Designing an antibody Fv against a FeoA-like protein

The target, a ferrous iron transporter FeoA-like domain-containing protein from unclassified Chloroflexota: MAEDHLRISMSEMTAGEEGVVLEYQRGCMFKSRLASLGFTPGARVSMTQNYGHGPLIVTVRGTLVALGRGEAAKIIVERGH

The starting Fv: VH: EVQLQESGPSLVKPSQTLSLTCSVTGDSVTSDLWSWIRKFPGNKLEYMGYIKLNGGTVYHPSLKSRISITRDTSKNQYYLQLNSVTTEDTATYYCASTLRYVWGAGTTVTVSS VL: DIVLTQSPATLSVTPGDSVSLSCRASQSVGNSLHWYQQKSHESPRLLIKYADDLESGIPSRFSGSGSGTDFTLSINSVETEDFGMYFCQQGYRLPLTFGGGTKLEIK

Predicted starting complex, target first:
Amino acid sequence: MAEDHLRISMSEMTAGEEGVVLEYQRGCMFKSRLASLGFTPGARVSMTQNYGHGPLIVTVRGTLVALGRGEAAKIIVERGH
Amino acid sequence: EVQLQESGPSLVKPSQTLSLTCSVTGDSVTSDLWSWIRKFPGNKLEYMGYIKLNGGTVYHPSLKSRISITRDTSKNQYYLQLNSVTTEDTATYYCASTLRYVWGAGTTVTVSS
Amino acid sequence: DIVLTQSPATLSVTPGDSVSLSCRASQSVGNSLHWYQQKSHESPRLLIKYADDLESGIPSRFSGSGSGTDFTLSINSVETEDFGMYFCQQGYRLPLTFGGGTKLEIK
């Protein structure tokens, strides 16, 4: 069941799923870019497209943003929002 | 610098409602996921629940029927209510920030007749 | 509920010793395992988040390792200020849970 894992990387979110950004994982080299795109602690996000490979399409603050899987893997999200 | 301070009674009688306040300074009570955690005699910790940024709550299933966590943005505080307490609710109660991992100093509550 | 089992319950050491504290989860928690220290009359202090990410301001003699079910907090050359209680906590699945703690005490 998708709700079994409370806090996951954004790259593990399934299409249609919503969550809240908590923090960036250690080793994230993209913090300034991600922050400028709206992926800051407390931001609500929705996964629009995740095929398991290739780029992800995520909605943040009403804007669709394309992310690489390496970037998304470093964003920790709490599910169930 | 975010700081949290618990306040409330140190003694509550069985069957009454335990009410605690957490005063938050250095951040808005709407900008984090604010939790209540308690430590029982014998050093066992229990994560009681938290209030989300949007005001929704998450509670430990064993407490869900008698716990309430609320907040007051004008006072920058959030609250714990625990109904129908028993001596098993005797503990040190902490408020804590999820995003910053900061805890208050704790307040010890004894439930006794 | 995910049960976190910490061992040993008490660890008696001399300052300068190096030690390892164990936290075992009853089921996988990925890397969502955090370590706290609580000294007498103090609030808990975060040491390590996400298994191995040392919190800013924590001495480098502290380190964490592990993933899944088996986690270790290591203290290289224990100092006198390190004595106290150590707890692990998982943030992977509700209800969020803590381990029973390890007391680090002077021999």
């Amino acid at each position: 069941m998708a709700e079994d894992h409370l806090r996951i990387s954004m790259s593990e979110m399934t299409a249609g799923e919503e969550g809240v950004v908590l923090e960036y994982q250690r080793g994230c080299m993209f913090k300034s870019r991600l922050a400028s795109l709206g992926f800051t602690p407390g931001a609500r996000v929705s996964m629009t497209q995740n095929y398991g490979h290739g780029p992800l399409i995520v909605t943040v603050r009403g804007t669709l943003v394309a992310l690489g899987r390496g970037e998304a893997a470093k964003i920790i999200v709490e599910r169930g929002h | 610098e975010v700081q949290l301070q618990e306040s409330g009674p140190s003694l509550v009688k069985p069957s009454q409602t335990l009410s605690l306040t957490c005063s938050v300074t250095g951040d808005s009570v709407t900008s984090d996921l604010w939790s209540w955690i308690r430590k029982f005699p014998g050093n066992k910790l229990e994560y009681m629940g938290y209030i989300k940024l949007n005001g929704g709550t998450v509670y430990h299933p064993s407490l869900k029927s008698r716990i309430s966590i609320t907040r007051d943005t004008s006072k920058n505080q959030y609250y714990l209510q625990l109904n129908s307490v028993t001596t098993e609710d005797t503990a040190t109660y902490y408020c804590a920030s999820t995003l910053r991992y900061v805890w208050g100093a704790g307040t010890t509550v004894t439930v006794s007749s | 509920d995910i049960v976190l089992t910490q061992s040993p319950a008490t660890l008696s050491v001399t300052p300068g010793d190096s030690v390892s504290l164990s936290c075992r989860a009853s089921q996988s928690v990925g890397n969502s395992l955090h370590w706290y220290q609580q000294k007498s009359h103090e609030s808990p202090r975060l040491l390590i988040k996400y298994a191995d990410d040392l919190e800013s301001g924590i001495p480098s003699r502290f380190s964490g390792s592990g993933s899944g079910t088996d986690f270790t907090l290591s203290i290289n050359s224990v100092e006198t200020e390190d004595f106290g209680m150590y707890f692990c906590q998982q943030g992977y699945r509700l209800p969020l849970t803590f381990g029973g703690g390890t007391k680090l005490e002077i021999k």

Heavy and light chain residues carry the prefixes H: and L:, and target residues carry none. Numbering is sequential along each chain and follows no antibody scheme. All structures and outcomes here are computed, and none is measured.

The site combines strand residues, including Arg7, Val20, Leu22, Glu23, Gly42 and Glu78, with loop residues at Asp4 to Leu6, Arg26, Pro41, Gly80 and His81. At the start, CDR-H2 reaches Val20, Gly42 and the C-terminal end, while CDR-H3 meets Leu22, Glu23 and Pro41. CDR-L2 faces Glu23 and Arg26, and CDR-L3 lies along the N-terminal loop. Each variant is made from the current lead, initially this Fv, and compared with it.

The first variant, H:K52Y, is predicted to be a far looser binder. In CDR-H2, H:Lys52 hydrogen bonds to the Gly80 backbone and packs against His81. Tyrosine replaces a flexible, charged arm with a rigid ring, which may be unable to reach that backbone. No reliable pose emerges for the variant, so its contacts cannot be read.

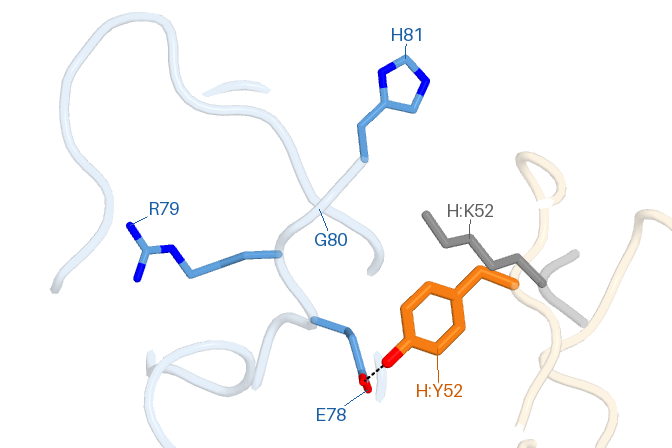
H:K52Y near Glu78, Gly80 and His81, with the old side chain gray, the new one orange and target residues blue. Each close-up shows one of several predicted models, with close polar atoms joined by dashes; a bond that most other predictions lack is treated as absent in the text.

With H:T98V/L:L96Y, modelled binding is much worse. H:Thr98 in CDR-H3 only grazes Arg7, and L:Leu96 in CDR-L3 only grazes Leu6 and Arg7. One substitution removes a hydroxyl and the other adds a bulky ring, and the complex can no longer be placed confidently. Either could be responsible.

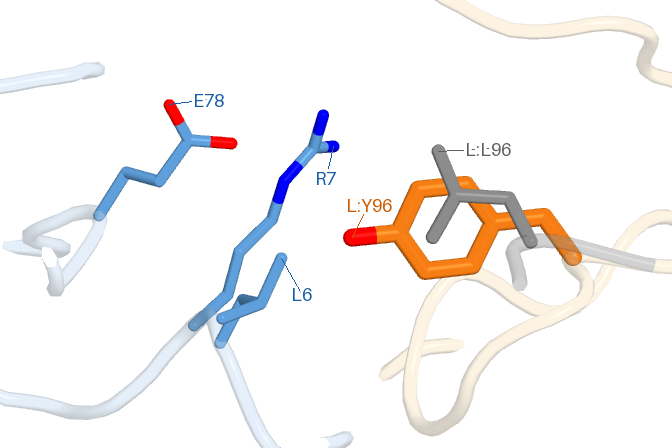
L:L96Y beside Leu6, Arg7 and Glu78.

For L:Y92R, the computed outcome favors binding, and this variant becomes the current lead. Like the tyrosine, the CDR-L3 arginine hydrogen bonds to His5, packs against it and makes a backbone-to-backbone hydrogen bond with Leu6. These unchanged contacts do not explain the gain, though a positive charge may suit the acidic N-terminal stretch.

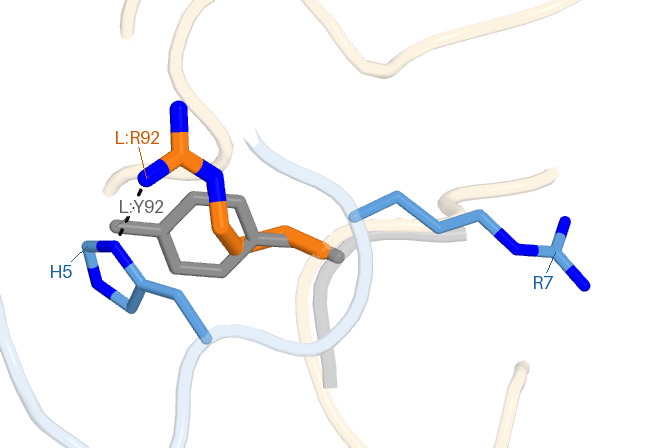
L:Y92R with His5 and Arg7.

Under H:K52I/L:L96Y, predicted affinity falls steeply, and the pose is uncertain. Isoleucine has no side-chain donor to replace the lysine's bond to Gly80, and tyrosine again enlarges a residue at the fringe of Leu6 and Arg7. Both positions have figured in earlier losses, so the blame cannot be divided.

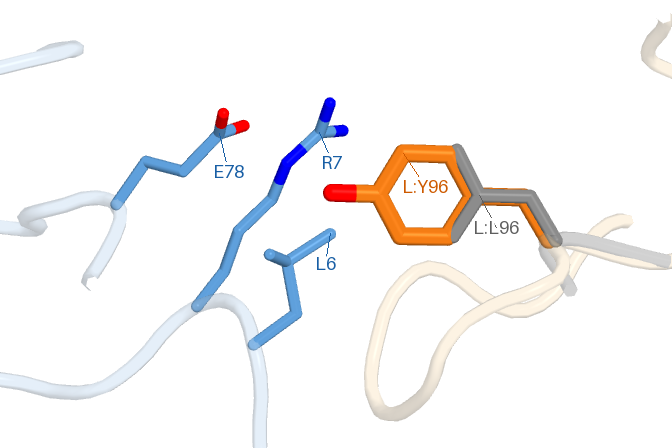
L:L96Y near Leu6, Arg7 and Glu78, with the variant overlaid on the earlier design's pose.

L:G91L is predicted to benefit binding, and it is carried forward. The CDR-L3 glycine scarcely reaches Leu6 and Arg7, whereas leucine packs against Arg7. L:Tyr50 also gains a hydrogen bond to Arg7, while L:Arg93 loses its packing on His5. Arginine has a hydrocarbon stem beneath its charged tip, and leucine plausibly steadies it where the tyrosine can reach it.

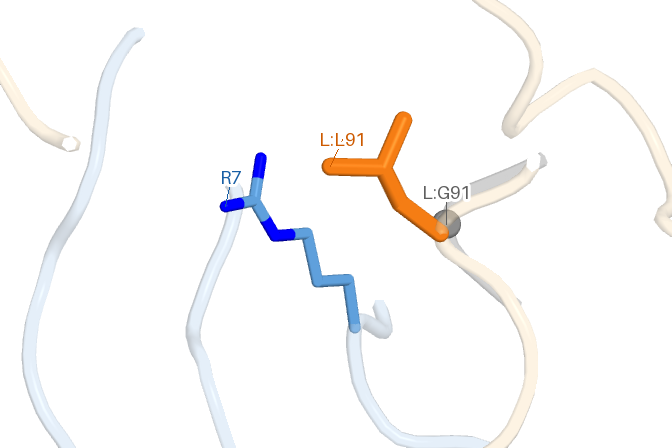
L:G91L against Arg7.

L:L91F/L:L94A leaves the modelled hold on the target much looser. Phenylalanine still packs on Arg7, but the bond from L:Tyr50 to Arg7 disappears, and alanine gives up the packing of L:Leu94 on Leu6. New packing by H:Leu33 on Glu78 and L:Leu96 on Leu6 does not compensate. The ring may disturb Arg7, the alanine may leave a gap, or both.

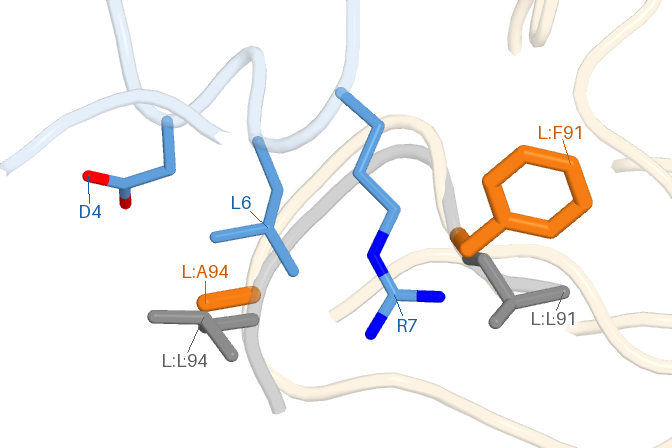
L:L91F/L:L94A with Asp4, Leu6 and Arg7.

The H:T98E variant is expected to be a far weaker binder. Glutamate turns a glancing contact with Arg7 into a salt bridge, and the light chain gains contacts with His5, Glu12 and Gln25. However, H:Lys52 loses its bond to Gly80, and H:Leu53 leaves Val20 and Gly42. The new charge pair seems to come at the cost of unseating CDR-H2.

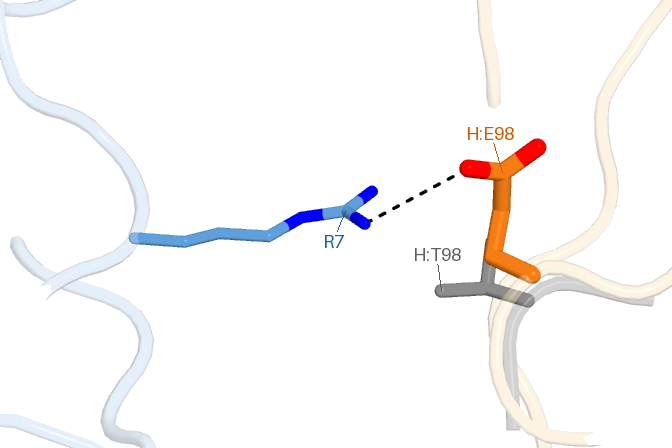
H:T98E and Arg7, with the old binder overlaid on the new pose.

With H:L33K, the prediction is for much worse binding. In the current lead, this CDR-H1 leucine packs against His81. Lysine might seem a match for nearby Glu78, but the variant has no dependable pose to show such a pairing. One possibility is that its charge is poorly accommodated in a partly enclosed spot.

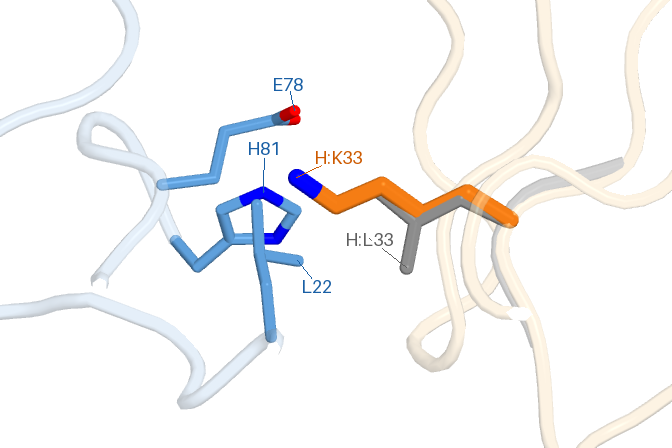
H:L33K near Leu22, Glu78 and His81, with the variant overlaid on the earlier design's pose.

For L:L94M, the computed result is strongly negative. Methionine packs on Leu6 as leucine does, and L:Leu96 joins it there, but L:Tyr50 loses its bond to Arg7. Exchanging a branched side chain for a longer, flexible one may shift Leu6 and its neighbor Arg7. Even a conservative substitution can alter contacts in another loop.

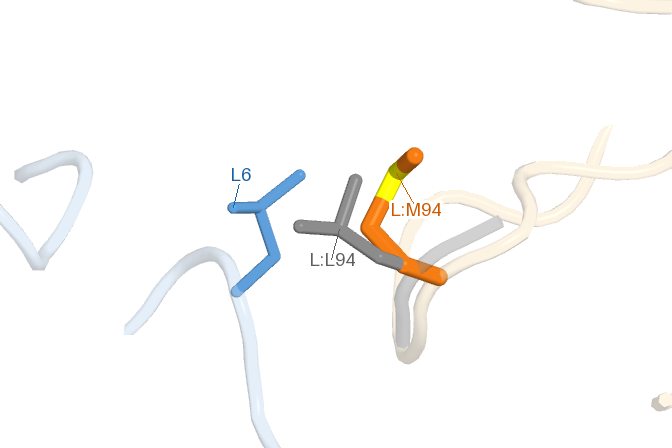
L:L94M against Leu6.

When H:L53I/L:L91R is introduced, predicted affinity drops sharply. The original leucines pack on Val20 and Gly42 from the heavy chain and on Arg7 from the light chain, and the variant yields no trustworthy pose. Placing arginine against Arg7 suggests charge repulsion, although this pair alone cannot separate that from the isoleucine's effect.

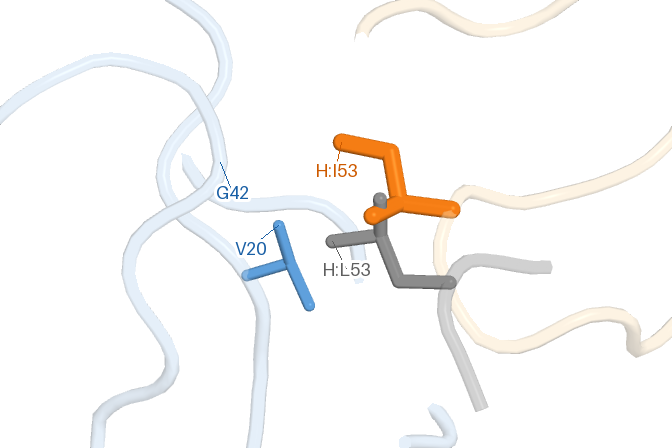
H:L53I beside Val20 and Gly42.

L:R92L/L:L94V is predicted to be detrimental to binding. Leucine at L:92 keeps the His5 packing and the backbone bond to Leu6, but cannot hydrogen bond through its side chain. The shorter valine hardly reaches Leu6. L:Arg93 and L:Leu96 pick up packing on His5 and Leu6, respectively, which may soften a loss that either substitution could cause.

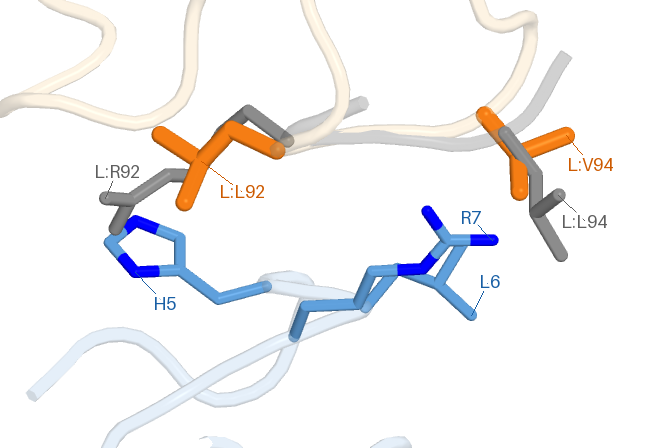
L:R92L/L:L94V with His5, Leu6 and Arg7.

H:L33S/H:Y50G loosens the computed grip greatly. Glycine removes the CDR-H2 tyrosine that both packs on Glu78 and hydrogen bonds to it. Serine supplies its own bond to Glu78 but gives up the His81 packing. Despite some new contacts, H:Leu53 leaves Gly42 and L:Arg92 loses its backbone bond to Leu6. Shrinking both side chains probably removes support that a small polar group cannot replace.

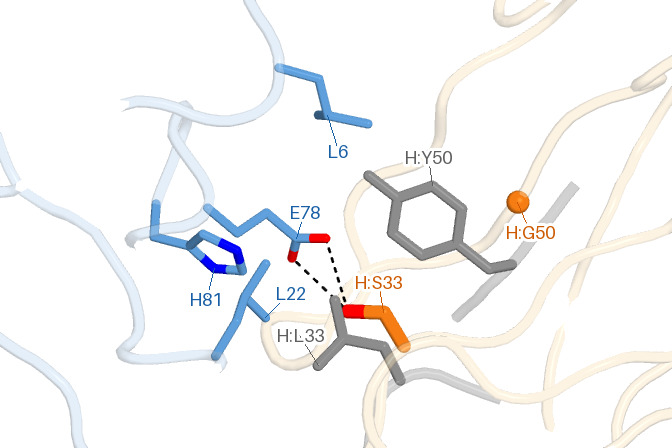
H:L33S/H:Y50G with Leu6, Leu22, Glu78 and His81.

The H:Y50W variant is modelled as a far looser binder. Tryptophan preserves the packing and hydrogen bond with Glu78 and also reaches Leu6. On the other chain, however, L:Tyr50 loses its bond to Arg7 and its packing on Ile76. The larger ring appears to satisfy its own neighbors while displacing the target from the light chain.

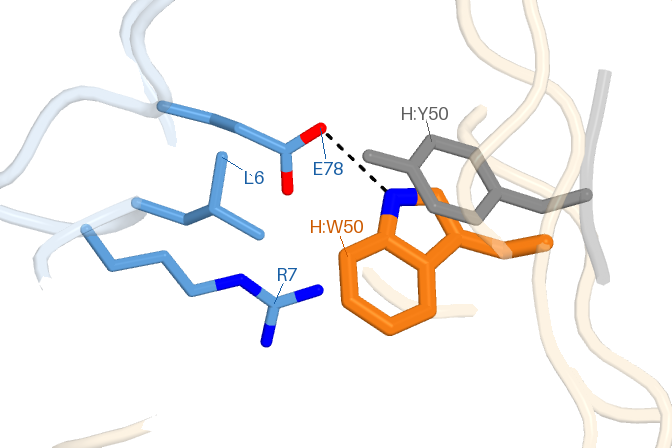
H:Y50W with Leu6, Arg7 and Glu78.

With H:L53I/L:N31D, predicted binding is better, and both substitutions enter the current lead. Isoleucine keeps the packing on Gly42 but not on Val20. In CDR-L1, neither asparagine nor aspartate holds a steady target contact. The contacts leave the gain unexplained, and neither substitution can take sole credit. Since isoleucine is tolerated here, L:L91R becomes the likelier cause of the earlier H:L53I/L:L91R loss.

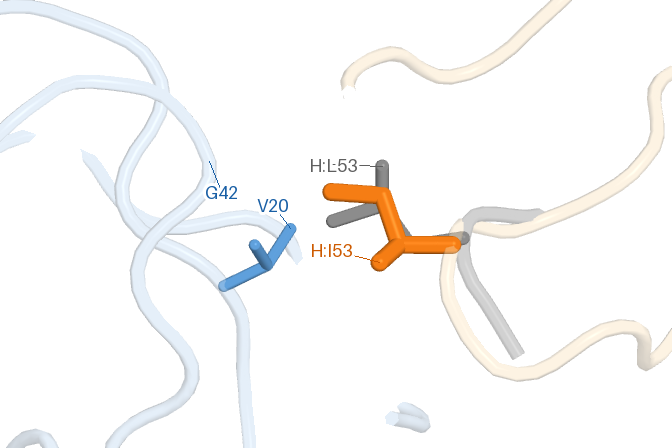
H:L53I next to Val20 and Gly42.

For H:I53F, the computed outcome is heavily against binding. Phenylalanine keeps Gly42 and regains Val20, but H:Leu99 comes off Pro41, H:Tyr101 loses the bond it now makes to Arg7, and L:Tyr50 comes off Ile76. Glycine leaves the target backbone exposed for close packing, and a large ring there may hold the rest of the Fv away.

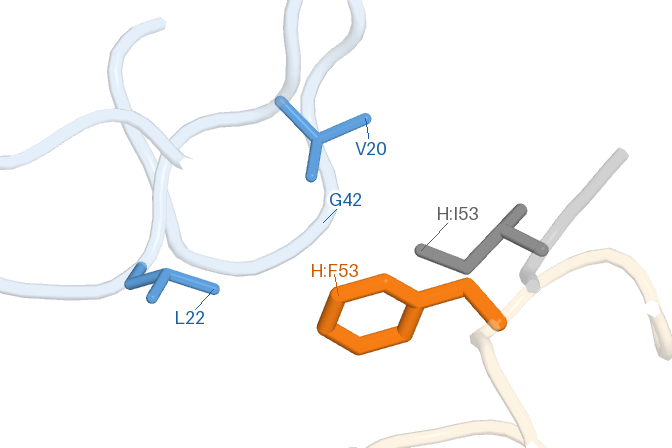
H:I53F with Val20, Leu22 and Gly42.

Through L:Y50I, expected affinity falls a long way. The CDR-L2 tyrosine hydrogen bonds to Arg7 and Glu23 and packs on both, as well as on Ile76. Isoleucine keeps Ile76 but otherwise meets Gln25 and Arg26, and other light chain residues gather on Arg26. H:Tyr101 loses its Arg7 bond and Glu23 packing, and H:Ile53 leaves Gly42. The ring and hydroxyl seem to anchor the whole arrangement.

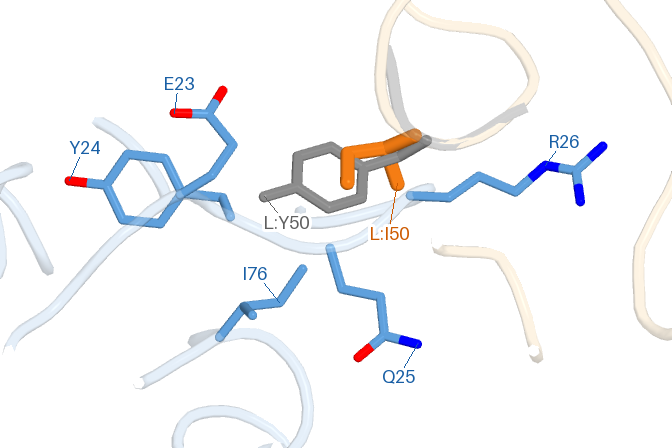
L:Y50I with Glu23, Gln25, Arg26 and Ile76, the old binder overlaid on the new pose.

Applied to the updated lead, H:T98E is predicted to be very harmful to binding. Glutamate again forms the Arg7 salt bridge that threonine cannot, and L:Asp31 gains a bond to Gln25. This time H:Tyr101 loses its Arg7 bond and Glu23 packing, and H:Leu33 leaves His81. In both backgrounds, recruiting Arg7 from this position appears to disrupt more useful contacts.

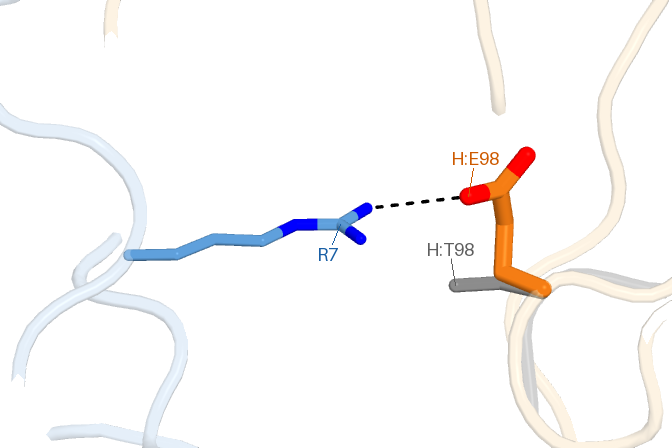
H:T98E beside Arg7.

L:L96P leaves the predicted hold far weaker. Proline, like leucine, only brushes Leu6. The neighboring CDR-L3 residues gain contacts from His5 to Arg7, while H:Leu33 loses His81. These shifts hardly explain so large a loss. Proline restricts the backbone, and this position usually lies near the junction of the two chains, so the effect may arise within the Fv.

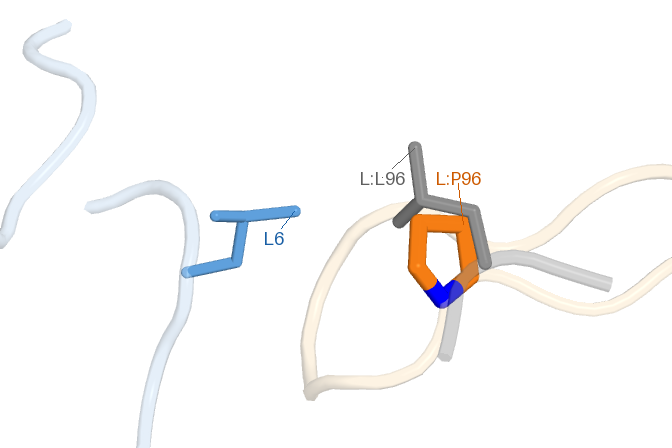
L:L96P near Leu6.

The best design overall therefore carries H:L53I/L:N31D/L:G91L/L:Y92R. It has a confidently modelled interface and is predicted to bind far better than the starting Fv.

Its sequence: VH: EVQLQESGPSLVKPSQTLSLTCSVTGDSVTSDLWSWIRKFPGNKLEYMGYIKINGGTVYHPSLKSRISITRDTSKNQYYLQLNSVTTEDTATYYCASTLRYVWGAGTTVTVSS VL: DIVLTQSPATLSVTPGDSVSLSCRASQSVGDSLHWYQQKSHESPRLLIKYADDLESGIPSRFSGSGSGTDFTLSINSVETEDFGMYFCQQLRRLPLTFGGGTKLEIK

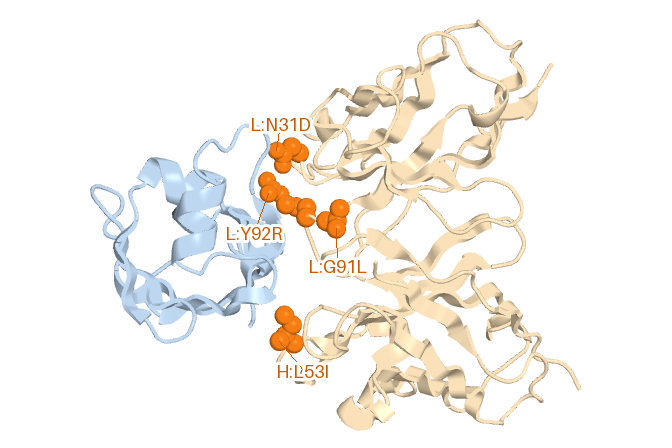
The final complex, with the target pale blue, the binder pale orange and side chains that differ from the start as orange spheres.

The predictions favor a binder that surrounds Arg7 and Glu23 with well-fitted side chains. Leucine at L:91 packs on Arg7, while tyrosines at L:50 and H:101 hydrogen bond to both residues. L:Lys49 pairs with Glu23, L:Asp52 pairs with Arg26, and H:Leu99 covers Leu22 and Pro41, though these positions and H:101 are never varied. Along the N-terminal loop, the preference is for arginine at L:92 against His5 and leucine at L:94 against Leu6, with L:Arg93 pairing with Asp4.

Toward the C-terminal end, the models favor tyrosine at H:50 for Glu78, lysine at H:52 for the Gly80 backbone, and leucine at H:33 for His81. A medium-sized aliphatic residue at H:53 suits Gly42, with isoleucine and L:Asp31 supported only as a pair.

The predictions argue against larger rings at H:50 and H:53, glutamate at H:98, lysine at H:33, methionine at L:94, proline at L:96 and removal of either L:Tyr50 or H:Lys52. Arginine at L:91 and tyrosine at L:96 are also suspect, though neither is tried alone. On this target, an added contact is rarely predicted to help if it costs the hydrogen bonds around Arg7 or the seating of CDR-H2.